Mutating a nanobody against the nitrogen regulatory protein P-II

A protein surface that mixes hydrophobic and charged side chains poses a double problem: a binder must cover the former without stranding the latter away from water or a polar partner. Bacterial nitrogen regulatory protein P-II presented such a site, largely helical, to a 112-residue nanobody.

Target sequence: MIKIEAIVRTSRFEAVKDALTQIGIQGITVSEVKGCGKQKGAVEHYRGSEYEIILHPKVKIEIVTVKDNMDKIIAAIEYGARTGEIGDGKIFVSEIIEAVQVRTGQRGVGVL

Starting nanobody: EVQLVESGGGLVQAGGSLRLSCVASGIILGNGMMAWYRQPPGNERDWVATILGTRTDYADSVKGRFTVSRDNAKNTLYLQMNSLEPEDTATYYCWDVLNDIWGQGTLVTVSS

Predicted starting complex, target first:
């Protein structure tokens, strides 16, 4: 089992959701977050002061699924989220050792 | 039997063009998500292009030189490759993203 976390532009969320639907992925968790990346060239001085960190609205998409779905989910997120500009976001994949359905106490991939 | 079969590869001189075809049998490609990948000799598969419906997306290394299209009447995906360079030498694969089906690949060799 894996967890896929994607941080993407708020404006690209609908395109990502549509692409995920096209490949048969429905179970997603979405949160509104703020973040920043490598934008050193975009930071400007204001009245002689440097604004050290500027956070931008982003959407975090979380998907827990079987490892066999990894490549197609990554492809769908890249397709939906890519603009070609700095700040398009990142995708992280981590291992999930257990999933538990709260209602039933059932465990493993079958609860997904 | 469900298959994707690539063809149209071959030897071409730098600056030349090739058109690759990916013919599907046993499934209808329709407007589904399809992709082209390539594997340079001794390297991992690299993403080249994706199409979903009529929308397309390309890797930076091929943008402006390669065009993906499809002909639903022929159940075929195309990759038009122009201004080829030796770095484009690879085995090219098509991928039906929803069904997770890969073709066998067609070799493209670009000589200097």
């Amino acid at each position: 089992m894996i967890k896929i976390e994607a941080i993407v532009r708020t404006s690209r969320f609908e395109a990502v959701k549509d692409a995920l639907t096209q490949i048969g992925i429905q179970g997603i968790t979405v949160s509104e977050v703020k973040g920043c990346g490598k934008q050193k060239g975009a930071v400007e001085h204001y009245r002689g002061s440097e604004y050290e960190i500027i956070l931008h609205p982003k959407v975090k998409i979380e998907i827990v699924t079987v490892k066999d779905n990894m490549d197609k989910i990554i492809a769908a997120i890249e397709y939906g989220a890519r603009t070609g500009e700095i700040g398009d976001g990142k995708i992280f994949v981590s291992e999930i050792i257990e999933a538990v359905q709260v209602r039933t106490g059932q465990r493993g991939v079958g609860v997904l | 039997e469900v298959q994707l079969v690539e063809s149209g590869g071959g030897l071409v001189q730098a600056g030349g063009s090739l058109r690759l075809s990916c013919v599907a049998s046993g499934i209808i490609l329709g407007n589904g998500m399809m992709a082209w990948y390539r594997q340079p000799p001794g390297n991992e598969r690299d993403w080249v292009a994706t199409i979903l419906g009529t929308r397309t997306d390309y890797a930076d290394s091929v943008k402006g030189r390669f065009t993906v299209s499809r002909d639903n009447a022929k159940n075929t995906l195309y990759l038009q490759m122009n201004s080829l360079e030796p770095e484009d030498t690879a085995t090219y694969y098509c991928w039906d993203v929803l069904n997770d089906i890969w073709g066998q690949g067609t070799l493209v060799t670009v000589s200097s």

All structures and binding effects described here were predicted by computation, not measured. Residues are numbered sequentially along each chain, not by an antibody scheme. Every mutation was in the binder, and each mutant was compared with the parent sequence, the best design at that point.

1. L29I changed a CDR1 residue with no steady target contact, and L98K a CDR3 leucine resting on target I23. The predicted outcome was a large gain in binding, and both mutations entered the parent sequence. K98 still met I23 and added a backbone hydrogen bond to target K72. Lysine's hydrocarbon stem may have replaced leucine's packing while its charge stayed solvated, though L29I could also have contributed.

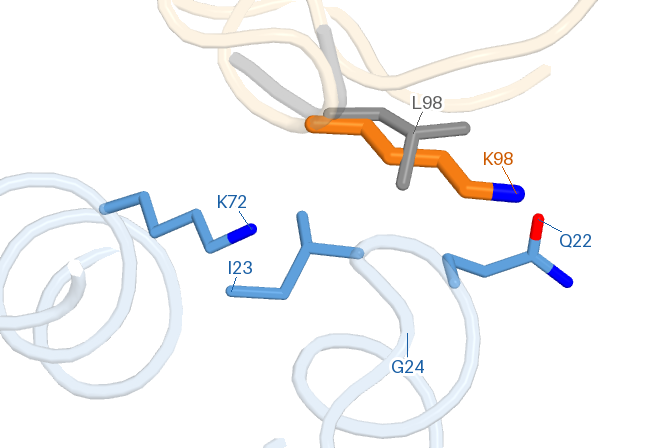
L98K beside target I23 and K72, with the old side chain gray, the new one orange and target residues blue. Here and below, any dashes link polar atoms that lie close in one sampled model; the text goes by what most predictions agree on, which may be fewer bonds.

2. V97R replaced a valine lying against target I23 and K72, and D100N an aspartate grazing target D68. Under these mutations, the modelled interface became far weaker. No reliable binding arrangement emerged, but a long, positive arginine plausibly fitted badly beside K72.

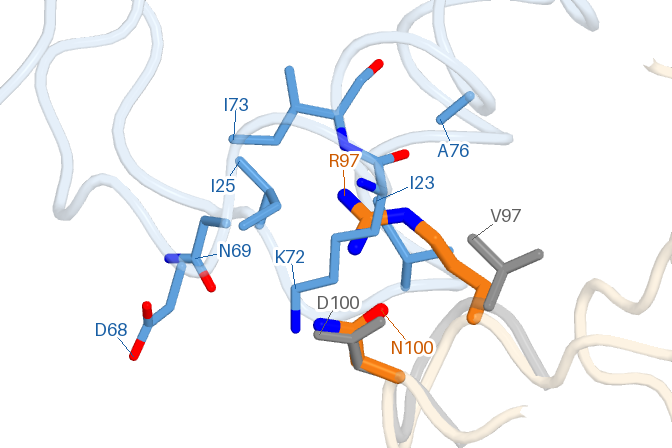
V97R and D100N laid onto the parent's pose, near target I23, D68 and K72.

3. L52F altered a CDR2 leucine contacting target A19, Q22 and Y79, while D100Y altered the aspartate near target D68. In this mutant, predicted recognition was far poorer than in the parent sequence. The binder could not be placed with confidence; either new ring may have crowded the interface.

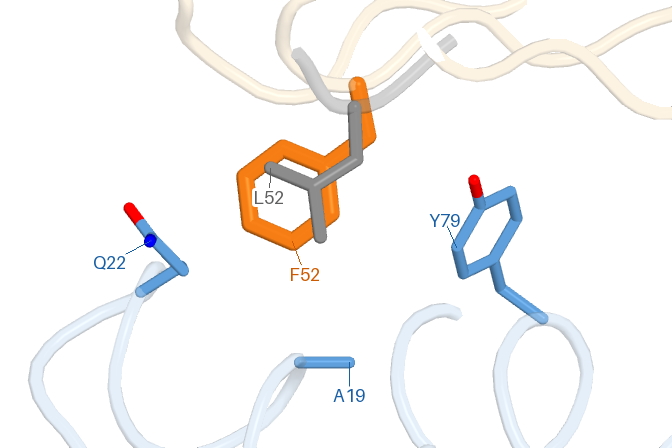
L52F with target A19, Q22 and Y79.

4. R55S removed an arginine that lay on target Y79, formed a backbone hydrogen bond to it and sat near the like charge of target R12. K98Y replaced the lysine at target I23 and K72. Compared with the parent sequence, the pair produced looser computed binding. Y98 kept the lysine's contacts and added target Q22, whereas S55 only brushed Y79. Lost contact with Y79 probably outweighed any relief of charge repulsion.

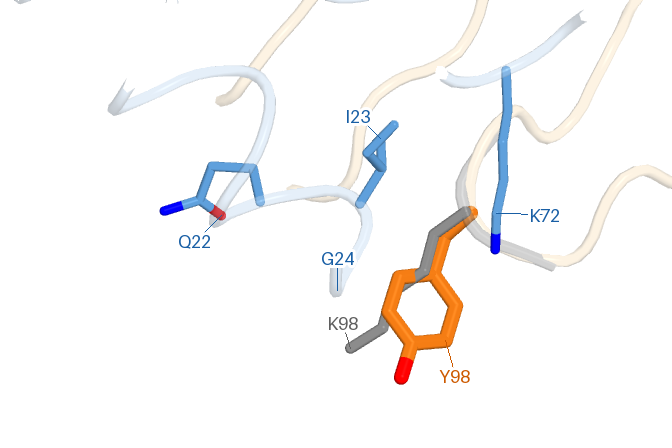
K98Y with target Q22, I23 and K72.

5. D57E lengthened an aspartate that touched target Y79 and formed a salt bridge with target R82. W95E replaced a tryptophan covering target D71, K72 and A75. Relative to the parent sequence, these made the nanobody a far poorer predicted binder. No dependable structure resulted. Exchanging a broad ring for a negative charge beside D71 was a likely cost, as was disturbing the salt bridge.

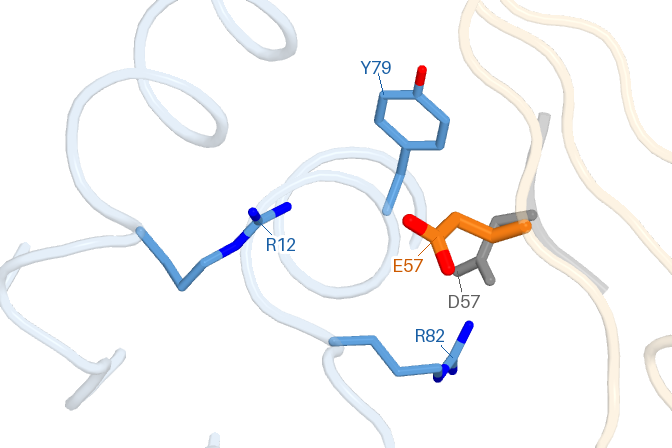
D57E with target R12, Y79 and R82.

6. L52M changed the leucine on target A19, Q22 and Y79, and D57H the aspartate paired with target R82. The computed outcome was a large loss of binding. M52 preserved the leucine's contacts. H57 lay against Y79 and hydrogen-bonded to its backbone, but the salt bridge was gone, suggesting that this bond could not replace the charge pair.

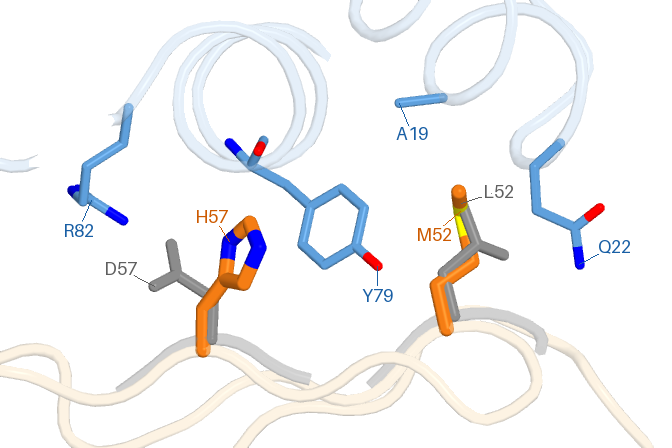
L52M and D57H with target A19, Q22, Y79 and R82.

7. L52I reshaped the leucine on target A19, Q22 and Y79, and V97I enlarged the valine on target I23 and K72. Under these mutations, the predicted interface became weaker. I52 lost A19, I97 traded I23 for target A75, and binder R55 lost its backbone hydrogen bond to Y79. Both positions remained hydrophobic, so shape apparently mattered too.

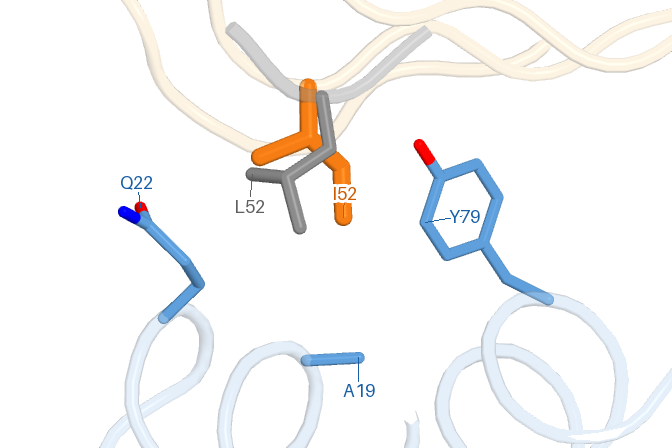
L52I with target A19, Q22 and Y79.

8. V97E and K98M changed neighbors that both contacted target I23 and K72. Modelled recognition in this mutant was far poorer than in the parent sequence. Its placement was uncertain, but burying a carboxylate against I23 may have cost more than attraction to K72 could repay.

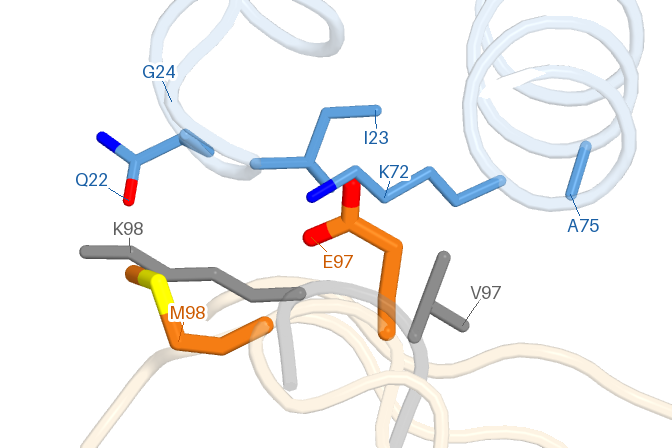
V97E and K98M laid onto the parent's pose, near target I23 and K72.

9. R55L replaced the arginine on target Y79, and V97N the valine on target I23 and K72. Against the parent sequence, they produced much looser predicted binding. With no trustworthy complex to inspect, the cause remained open: polar asparagine may have suited I23 poorly, or leucine may have failed to reproduce arginine's fit on Y79.

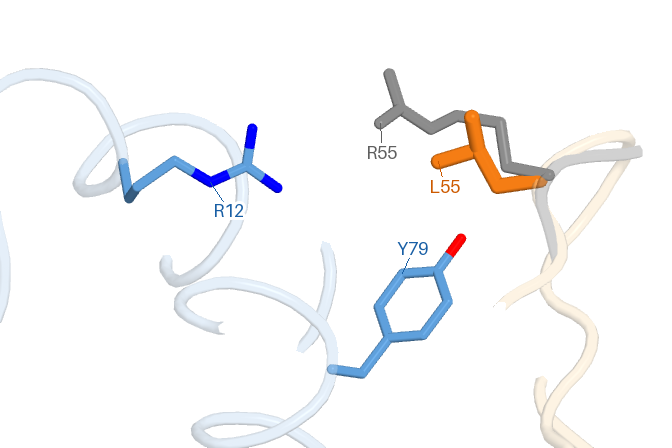
R55L laid onto the parent's pose, near target R12 and Y79.

10. L52M again changed the leucine on target A19, Q22 and Y79, now with D100I at the aspartate skimming target D68. Together they made the nanobody a better predicted binder, and this mutant became the parent sequence. M52 retained the leucine's partners, while I100 settled against target K72, probably along its hydrocarbon stem. That added packing offered a likely explanation, and the result also implicated D57H in the loss seen with mutant 6.

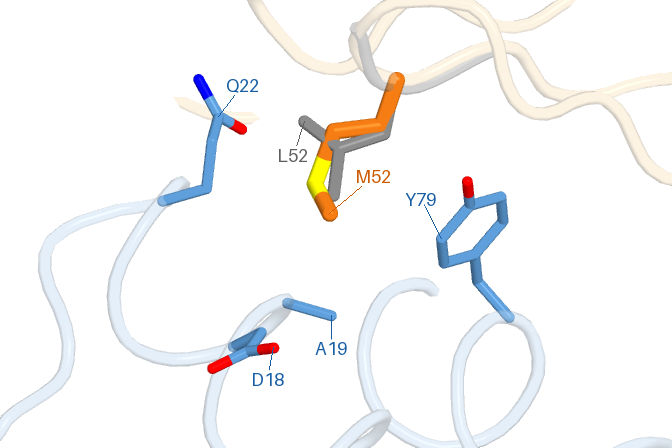
L52M with target D18, A19, Q22 and Y79.

11. G32Y added a ring to a CDR1 glycine that scarcely reached target Q22, and R55W replaced the arginine on target Y79. The predicted outcome was a large loss of binding. No convincing pose was found; excess bulk at either position, or loss of glycine's backbone freedom, could have been responsible.

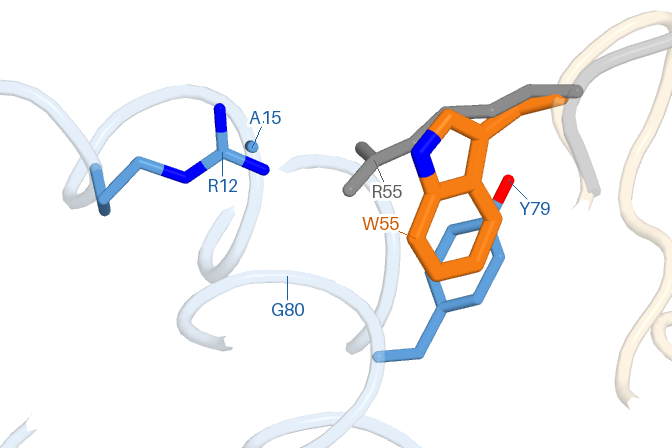
R55W laid onto the parent's pose, near target R12 and Y79.

12. D57N neutralized the aspartate paired with target R82, and I100V shortened the isoleucine on target K72. Under these mutations, the computed interface became far weaker. V100 still met K72. Like histidine before it, N57 touched target Y79 and hydrogen-bonded to its backbone but made no salt bridge, again suggesting that the negative charge mattered.

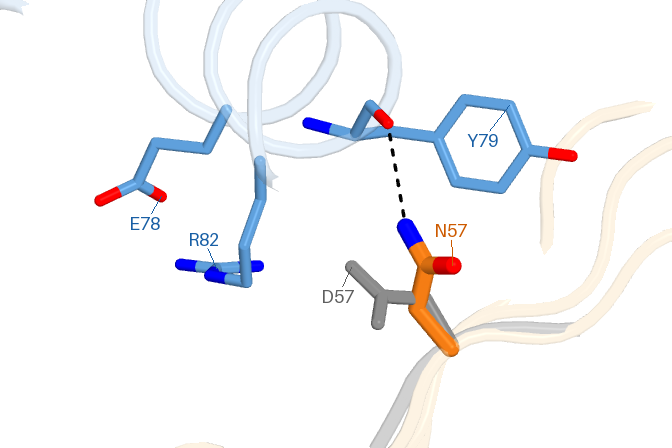
D57N with target E78, Y79 and R82.

13. D57T replaced the same partner of target R82, and V97Y the valine on target I23 and K72. Predicted recognition fell far below that of the parent sequence. The complex could not be modelled confidently, but both the lost charge and a ring in valine's small space were plausible causes.

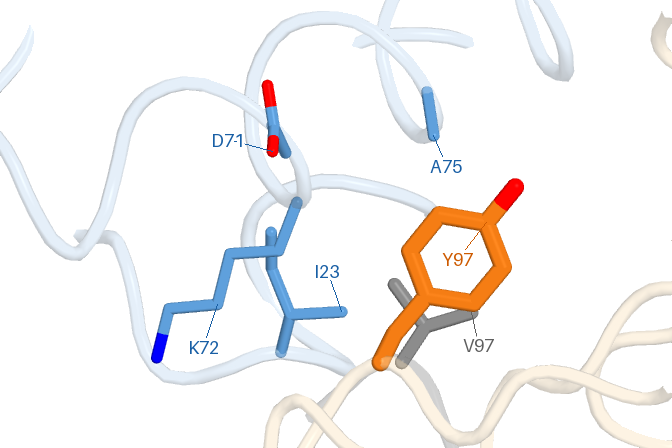
V97Y with target I23, D71, K72 and A75.

14. M34L altered a CDR1 residue without lasting target contact, and M52F the methionine on target A19, Q22 and Y79. Compared with the parent sequence, they produced far looser modelled binding. F52 kept the same partners and L34 gained none, so the contacts did not explain the loss.

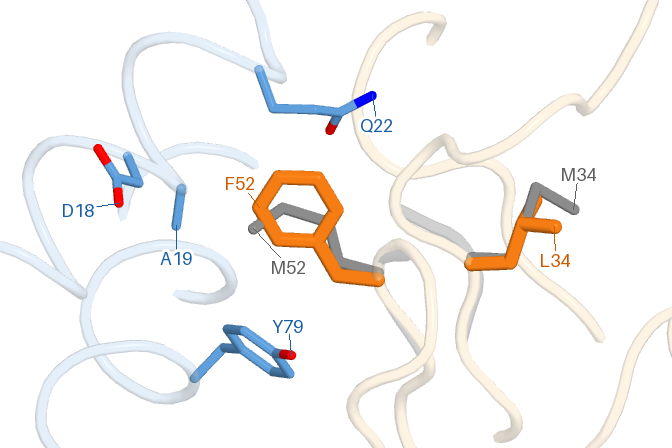
M52F and M34L with target D18, A19, Q22 and Y79.

15. M33N replaced a methionine nestled among target A19, I23, A76 and Y79, with a backbone hydrogen bond to target Q22. R55K exchanged the arginine on Y79 for another cation. The pair made the nanobody a far poorer predicted binder. Its pose was unresolved, but a short, polar amide probably could not cover that hydrophobic patch; the effect of R55K was not separated.

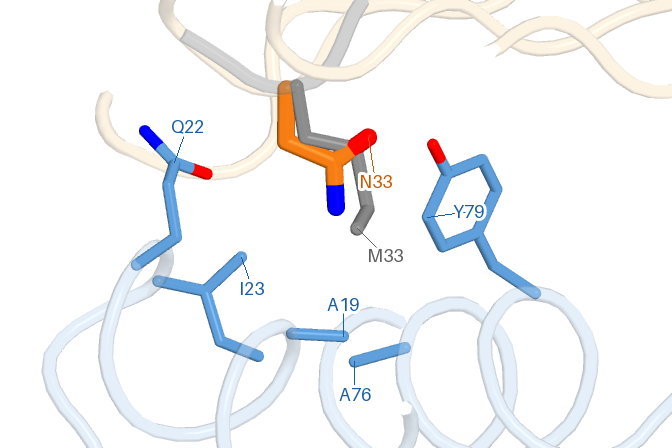
M33N laid onto the parent's pose, near target A19, I23, A76 and Y79.

16. I28T changed a CDR1 residue with no persistent target contact, and T56A a CDR2 threonine that grazed target Y79. The computed outcome was a gain in binding, and both joined the parent sequence. Neither new residue touched the target steadily, but binder R55 gained a hydrogen bond to Y79. The benefit may therefore have been indirect, through a small adjustment of the loops.

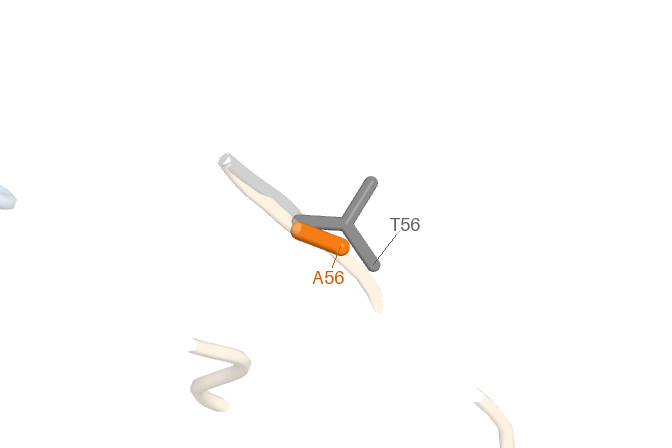
T56A, with no target residue close enough to be drawn.

17. G32H enlarged the glycine near target Q22, and W95F shrank the ring spanning target D71, K72 and A75. Under these mutations, the predicted interface became far weaker. H32 only brushed Q22, F95 kept just a glancing contact with D71, and binder R55 lost its added hydrogen bond to target Y79. Binder N31 gained a backbone hydrogen bond to Q22 and binder V97 reached A75, but these apparently did not compensate.

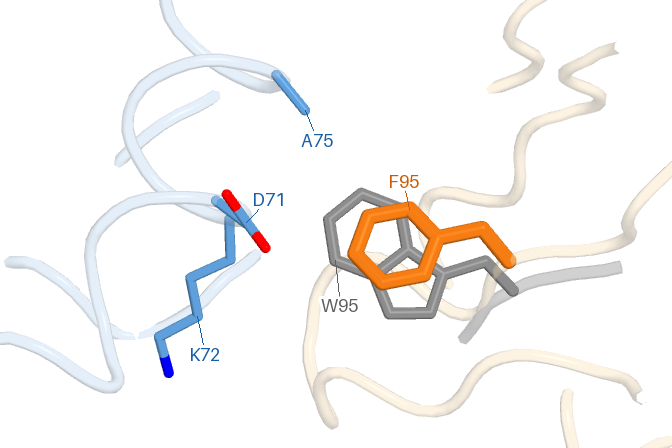
W95F with target D71, K72 and A75.

The best design was mutant 16, carrying I28T, L29I, L52M, T56A, L98K and D100I. It had a confidently modelled interface and was predicted to bind far better than the starting nanobody.

Final sequence: EVQLVESGGGLVQAGGSLRLSCVASGITIGNGMMAWYRQPPGNERDWVATIMGTRADYADSVKGRFTVSRDNAKNTLYLQMNSLEPEDTATYYCWDVKNIIWGQGTLVTVSS

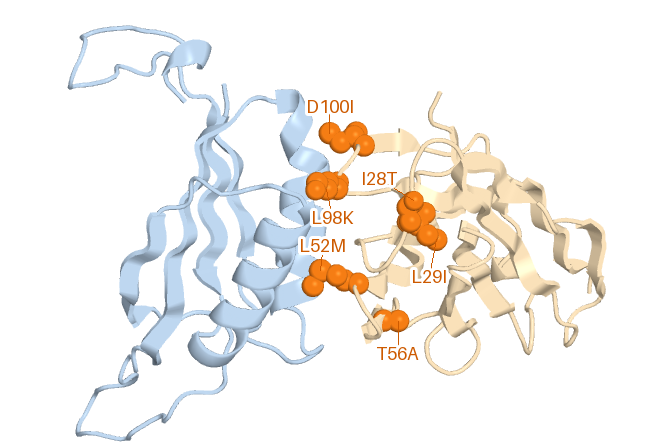
The final complex, with the target pale blue, the binder pale orange and side chains that differ from the start as orange spheres.

Because mutations came in pairs, preferences at single positions remained inferences. The predictions favored hydrophobic cover for target A19, I23, A76 and Y79, supplied by binder M33 and a methionine or leucine at position 52. Binder T50, R55 and D57 also surrounded Y79, while target R82 was met by binder W47 and the negative charge of D57. In CDR3, they favored a broad tryptophan at 95, a compact valine at 97, lysine at 98 and an aliphatic residue such as isoleucine at 100, all contacting target K72. The changes to avoid, by these predictions, were loss of the aspartate at 57 or arginine at 55, phenylalanine at 52, bulk at 32, a short polar residue at 33, a smaller side chain at 95, and a larger or more polar one at 97.